Shaping a minibinder against a Thermogemmatispora protein

The target is a minimal CRISPR polymerase domain-containing protein from Thermogemmatispora, or possibly one domain of it: MGVIEHRSGYQVERVYGIDGDKIGARLEALFIQNDLAEIRRFSQRVTEAMEEIKRLIKCNDGDIVFCSGDSILFLGNFEDEWCRWILQRFAELTGCTASMGVGESPQEAYLGLKLAKAVGGGALIYYRQWETCP

The starting design is a 70-residue minibinder: HLSLAERKEEYFQEFRGIAKKAIKNIKKKKDPDEKREYSNALIQLSQLVVKQLGTKKAKELLEEVKRELQ

A model of the two together, with the target as the first chain:
């Protein structure tokens, strides 16, 4: 857990990657159960969750780079608590956890997201740049 | 009201906890492609943490990660 500190006189935007956990596995299980009604309901819940999260990002001055399926890549400057609340919101709407990676570059956000998945999902992983004194 | 050094130590301890949990979960993966992907990500992120913190503890954690994931 960490926060990118702003340099005097400007803000540094961060890159965020969010992705639902085991969405495909959940859907696969429903196919095996041959439950078309639940397949439809689950798909709708994921779609609604993604639309809600996109709206929340936009309403809080975020810039969505892409959104596909259960994944969003976005830019902005959000507090840790807001990010955790977004993950909780996804879980409330879908019944599945989501994971988020954060960094100052797409690479760092991607690596953070992969690590969040590796620890079992439902995690927020920051790569944090530490300013050293000159 | 933590000093910079205390904030770095707190971040390191959080990362260390995450890394140890990731090692356990990665070792349990049955899909070799997933194991490789997540192992590489943890190693790369641990390398970035060493670069940022520069501490002996961070370097030791990186070596532990490499050793555990061979």
């Amino acid at each position: 857990m960490g926060v990118i500190e702003h340099r005097s006189g400007y803000q540094v935007e961060r890159v965020y990657g969010i992705d639902g956990d085991k969405i495909g596995a959940r859907l696969e299980a429903l196919f095996i159960q041959n439950d078309l009604a639940e397949i439809r309901r689950f798909s709708q819940r994921v779609t609604e969750a993604m639309e809600e999260i996109k709206r929340l990002i936009k309403c809080n001055d975020g810039d969505i780079v892409f959104c596909s399926g259960d994944s969003i890549l976005f830019l902005g400057n959000f507090e840790d608590e807001w990010c955790r609340w977004i993950l909780q919101r996804f879980a409330e709407l879908t019944g599945c956890t989501a994971s988020m990676g954060v960094g100052e570059s797409p690479q760092e956000a991607y690596l953070g997201l992969k690590l969040a998945k590796a620890v079992g999902g439902g995690a927020l992983i920051y790569y944090r740049q530490w300013e050293t004194c000159p | 009201h933590l000093s910079l050094a205390e904030r770095k130590e707190e971040y390191f301890q959080e990362f260390r906890g995450i890394a140890k949990k990731a090692i356990k979960n990665i070792k349990k993966k049955k899909d070799p492609d997933e194991k490789r992907e997540y192992s590489n990500a943890l190693i790369q992120l641990s390398q970035l943490v060493v670069k940022q913190l520069g501490t002996k503890k961070a370097k030791e954690l990186l070596e532990e990660v490499k050793r555990e994931l061979q």

The site has two neighbouring parts. A target helix presents the nonpolar L111, L115, A118 and V119 beside the lysines K114 and K117, while a strand and loop from I125 to W130 offer aromatic rings, an arginine and backbone groups. The binder meets this surface with its helices 1 and 2. Whether binding rises or falls, like every structure described here, comes from computation and has not been measured. Each round edits the best design so far and is compared with it.

Is binding lost with A22I? Yes, predicted binding declines. A22, in binder helix 1, only grazes the target's L115, A118 and V119, and with isoleucine the binder has no reliable placement. A branched side chain may be too bulky for this gap. A22 stays.

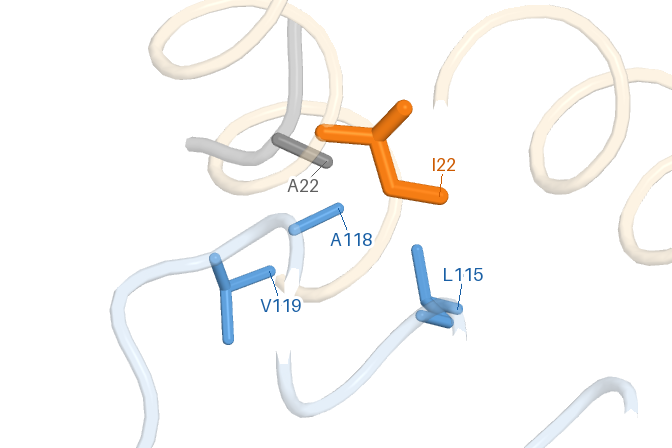
A22I is laid onto the earlier design's pose, with the old side chain gray, the new one orange and target residues L115, A118 and V119 blue. Here and below, any dashes link polar atoms that lie close in one sampled model; the description keeps to bonds found in a majority of the models.

Is the interaction with the target likely to be reinforced by Q52V? No, it is predicted to be undermined. Q52, in binder helix 2, hydrogen-bonds to the target's Y127 and the backbone of W130, and lies against Y127, Q129 and W130. The variant cannot be positioned with confidence, plausibly because valine has neither the reach nor the amide for those bonds. Q52 stays.

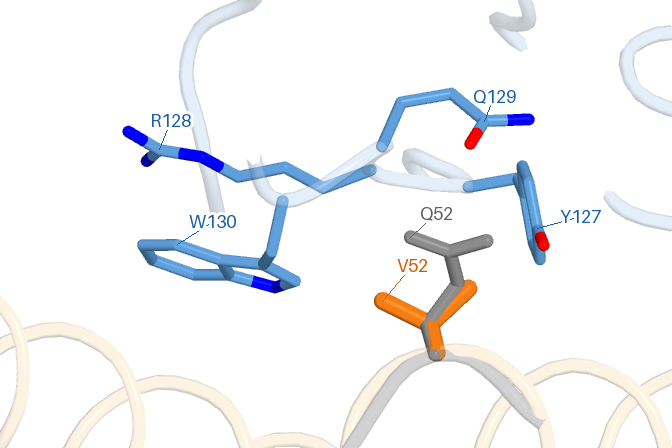
Q52V is laid onto the earlier design's pose beside target residues Y127, R128, Q129 and W130.

Does A41R reduce binding to the target? Yes, it reduces computed binding. A41, in binder helix 2, lightly brushes the target's L111 and K114, and the variant has no dependable bound arrangement. Arginine may crowd this spot, and its positive charge may repel K114. The edit is dropped.

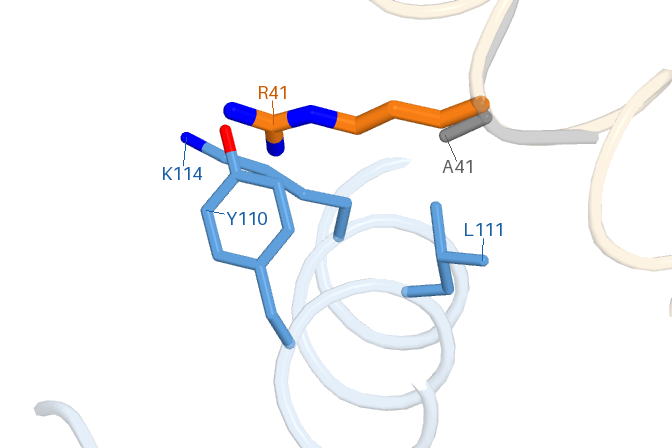
A41R is laid onto the earlier design's pose beside target residues Y110, L111 and K114.

How do L45M and K56P change affinity for the target? They are predicted to raise it greatly. In binder helix 2, L45 rests on the target's L115, whereas the longer, more flexible methionine reaches Y127 as well. The target's Y126 also gains packing from binder Y11 and a hydrogen bond from binder E14. Position 56, in binder helix 3, makes no lasting target contact before or after. Methionine may help by spanning both parts of the site, but this round cannot divide the credit. Both edits are carried forward.

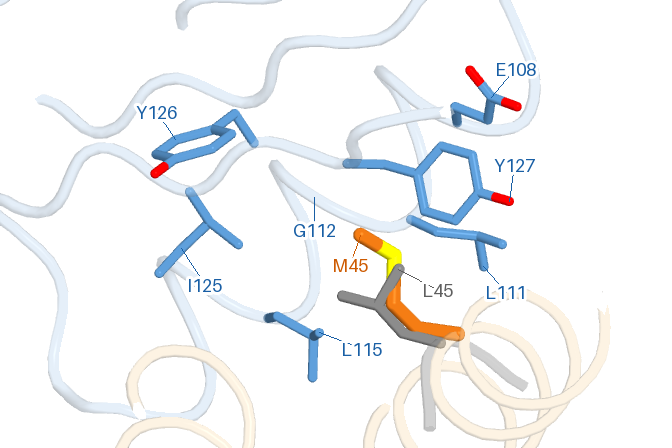
L45M is shown among target residues including L111, L115, I125 and Y127.

Is binding lost with R7E? No, a gain is predicted. In binder helix 1, R7 leans on the target's W130, while glutamate hydrogen-bonds to W130 and forms a salt bridge with the target's R128. A negative charge plausibly suits the neighbourhood of that arginine. R7E is kept.

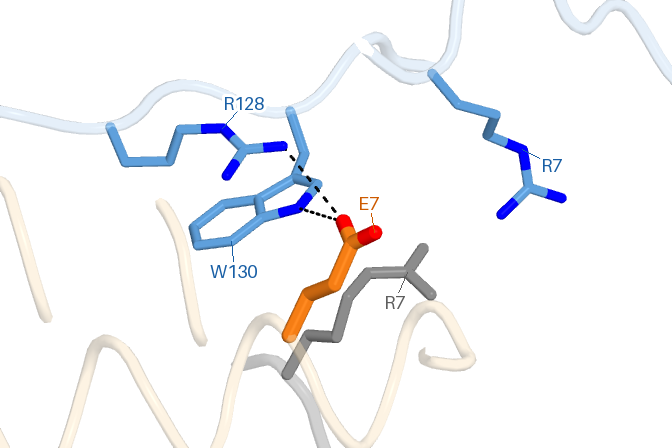
The binder's R7E is shown with the target's own R7, R128 and W130.

Is the interaction likely to be reinforced by L48I? No, it is predicted to be badly undermined. L48, in binder helix 2, sits against the target's Y127 and makes a backbone hydrogen bond to it, but with isoleucine no trustworthy pose emerges. The two side chains are the same size, so branching closer to the backbone may be what spoils the fit. L48 stays.

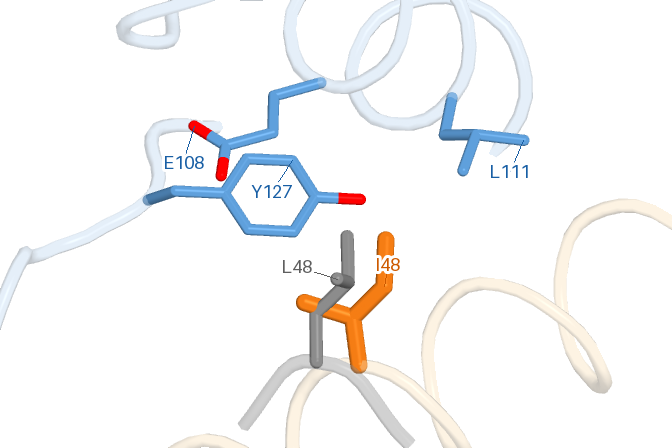
L48I is shown with target residues E108, L111 and Y127.

Do I18T, V49I and K57E reduce binding to the target? No, they increase modelled binding. In binder helix 1, position 18 trades contact with the target's I125 for L115. In helix 2, V49 hardly reaches the target's Y127, while isoleucine, one carbon larger, settles against it. Position 57, in helix 3, has no steady partner on the target either way. Binder F15 also picks up the target's L115, and binder Q52 its W130. Snugger packing may explain the gain, though no edit is isolated. All three are carried forward.

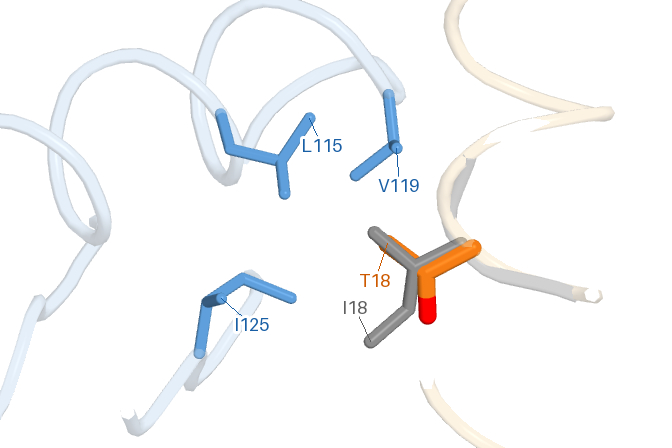
I18T is shown with target residues L115, V119 and I125.

How do N25F and E37P change affinity? They are expected to lower it sharply. N25, in binder helix 1, hydrogen-bonds to the backbone of the target's A118 and V119, which phenylalanine can only lie against. E37, in helix 2, has packing and a salt bridge with the target's K114, which proline scarcely touches. Binder Q52 also loses its packing with the target's Y127. Either lost polar contact could matter, and proline may distort the helix too. Neither edit is kept.

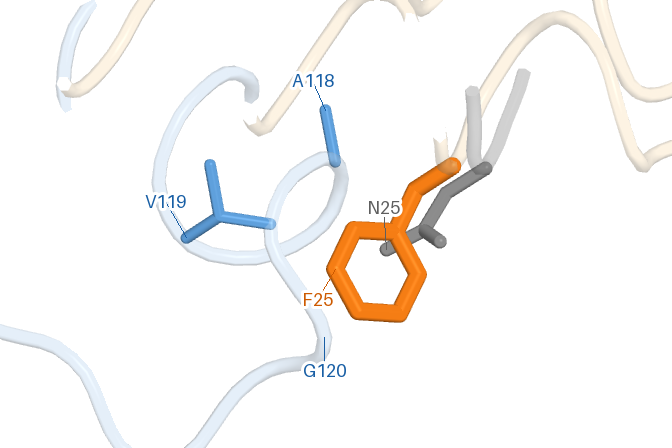
N25F is shown with target residues A118, V119 and G120.

Is binding lost with K8E and Y11M? Yes, predicted binding declines steeply. Both sit in binder helix 1, where position 8 still touches the target's W130. Y11 hydrogen-bonds to the backbone of the target's Y126 and R128 and lies along Y126, Y127, R128 and W130, but methionine retains only W130. The binder also loses the E7 salt bridge and packing by L4 and F15, although its M45 gains the target's L111 and L115. Losing tyrosine's ring and hydroxyl looks costly, but the charge reversal may contribute. Both edits are dropped.

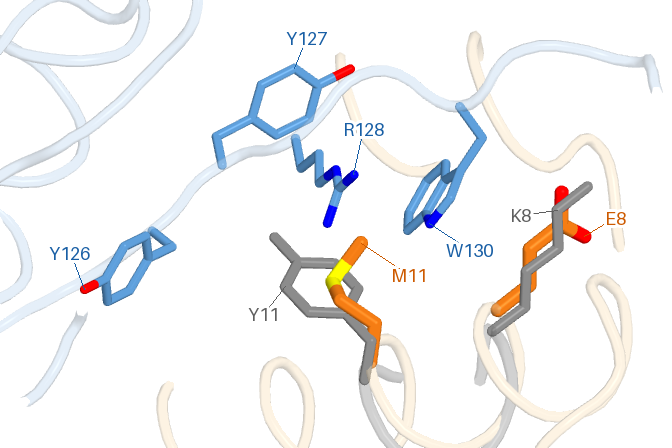
Y11M and K8E are shown with target residues Y126, Y127, R128 and W130.

Is the interaction likely to be reinforced by E7W and L48E? No, the modelled interaction is much weaker. Binder position 7 gives up its salt bridge with the target's R128 to rest on Q129. Binder E48 takes over that bridge and still touches the target's Y127, but without the backbone hydrogen bond. Binder Y11 leaves the target's Y126 and gains Q129, binder L4 leaves W130, and binder M45 gains L115 and I125. The new contacts apparently fail to make up for the old, though either edit could be responsible. Neither is kept.

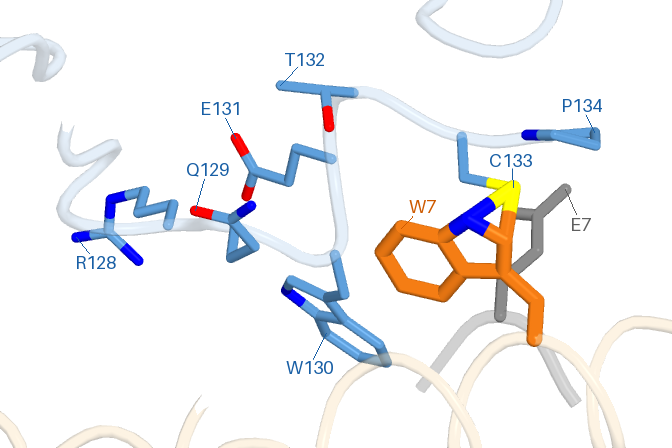
E7W is shown with target residues including R128, Q129 and W130.

Does K29N reduce binding? No, it increases computed binding. Position 29 lies in a binder loop and has no persistent target contact as lysine or asparagine. Binder M45 gains packing with the target's L111, but the contacts do not show how the loop edit helps. K29N is carried forward.

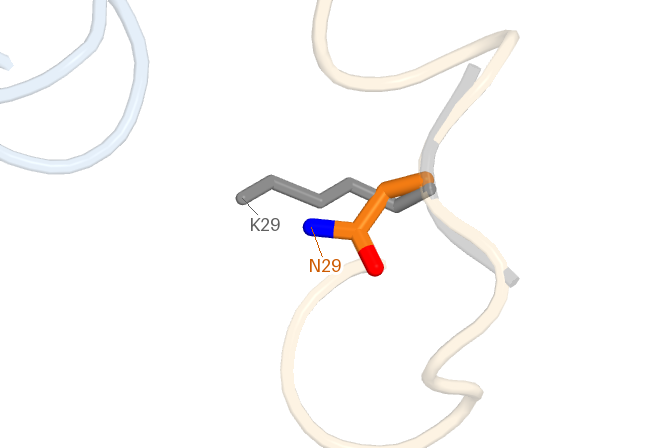
K29N is shown with no target residue close enough to be drawn.

How do K8W and Y38I change affinity? They are predicted to lower it greatly. Binder K8 lies against the target's W130, and Y38, in binder helix 2, covers the target's K117 and A118. The variant cannot be reliably placed. Extra bulk at 8 or the missing ring at 38 could be the cause, and both edits are dropped.

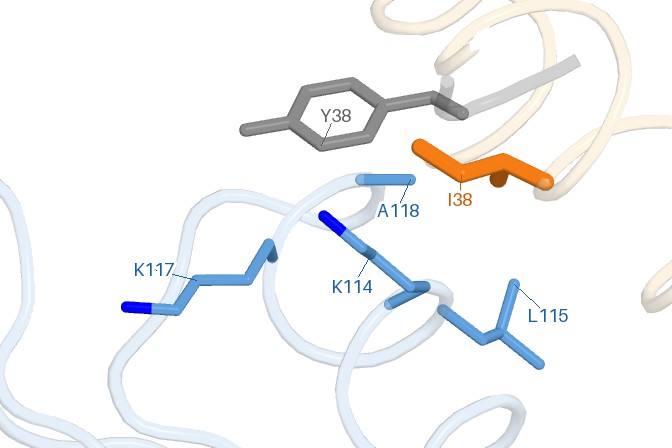
Y38I is shown with target residues K114, L115, K117 and A118.

Is binding lost with Y11M alone? Yes, modelled binding declines. Binder position 11 again loses its hydrogen bonds to the target's backbone and keeps only W130, and binder E7 again loses its bridge to the target's R128. This round isolates the value of the tyrosine, which probably both grips the target and steadies its own neighbours. Y11 stays.

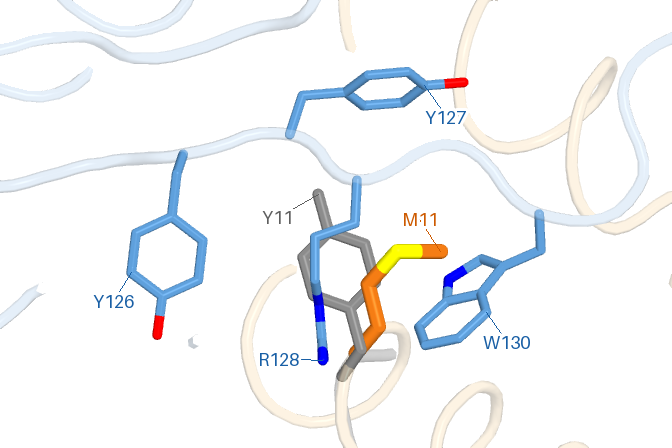
Y11M is shown with target residues Y126, Y127, R128 and W130.

Is the interaction likely to be reinforced by Y38F? No, it is predicted to stay about as it is. Phenylalanine covers the target's K117 and A118 as tyrosine does, suggesting that the hydroxyl adds little here. The best design so far keeps Y38.

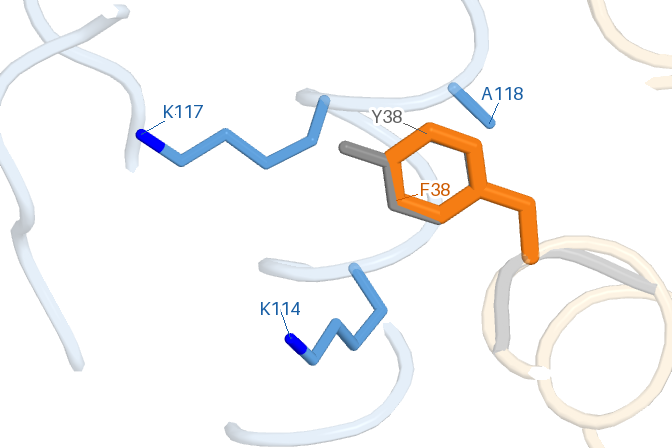
Y38F is shown with target residues K114, K117 and A118.

Do E7K, K21E and L53Q reduce binding? No, computed binding roughly holds. Binder position 7 swaps its bridge to the target's R128 for packing with W130. Position 21, in binder helix 1, still touches the target's V119, while 53, in helix 2, slips almost off W130. Binder Q52 gains a hydrogen bond to the target's R128 backbone but leaves Q129, and binder Y11 loses packing with the target's Y126 and Y127. Gains may offset losses, and the salt bridge seems dispensable in this combination. The edits are not kept.

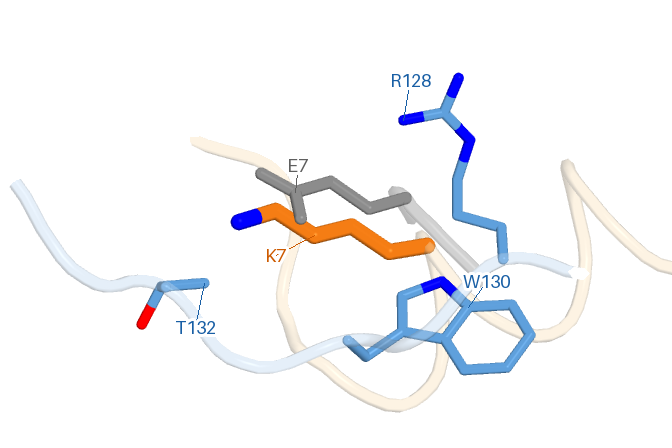
E7K is shown with target residues R128, W130 and T132.

How does K21Q change affinity? It is expected to leave it about unchanged. Glutamine rests on the target's V119 as lysine and glutamate do, so the side chain's carbon stem probably matters more than its charge. The binder keeps K21.

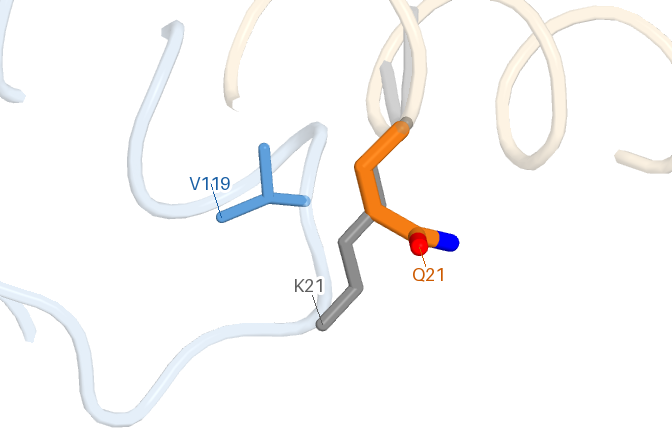
K21Q is shown with target residue V119.

The best design overall carries R7E, I18T, K29N, L45M, V49I, K56P and K57E. Its interface is modelled with confidence, and it is predicted to bind far better than the start: HLSLAEEKEEYFQEFRGTAKKAIKNIKKNKDPDEKREYSNALIQMSQLIVKQLGTPEAKELLEEVKRELQ

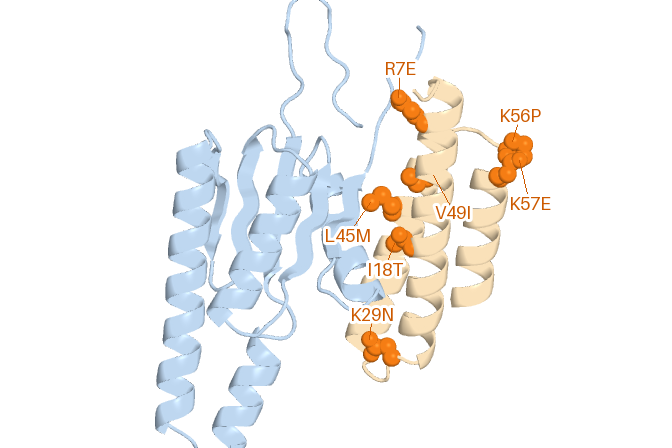
The whole final complex is shown with the target pale blue, the binder pale orange and the side chains that differ from the start as orange spheres.

Along the target's strand and loop, the predictions favor close packing combined with hydrogen bonds, supplied by tyrosine at binder position 11, leucine at 48 and glutamine at 52. Glutamate at 7 does better than arginine near the target's R128. Methionine at 45 and isoleucine at 49 both reach the target's Y127, although each arrives with other edits.

Against the target's helix, the favored binder keeps small alanines at 22 and 41, an aromatic ring at 38, a backbone-binding asparagine at 25 and a glutamate at 37 facing the target's K114. The case for the last three rests on paired edits, and position 21 tolerates other long polar side chains. The predictions argue against bulk at 22 or 41, branching next to the backbone at 48 or 52, and trading hydrogen bonds to the target's backbone for nonpolar contact alone.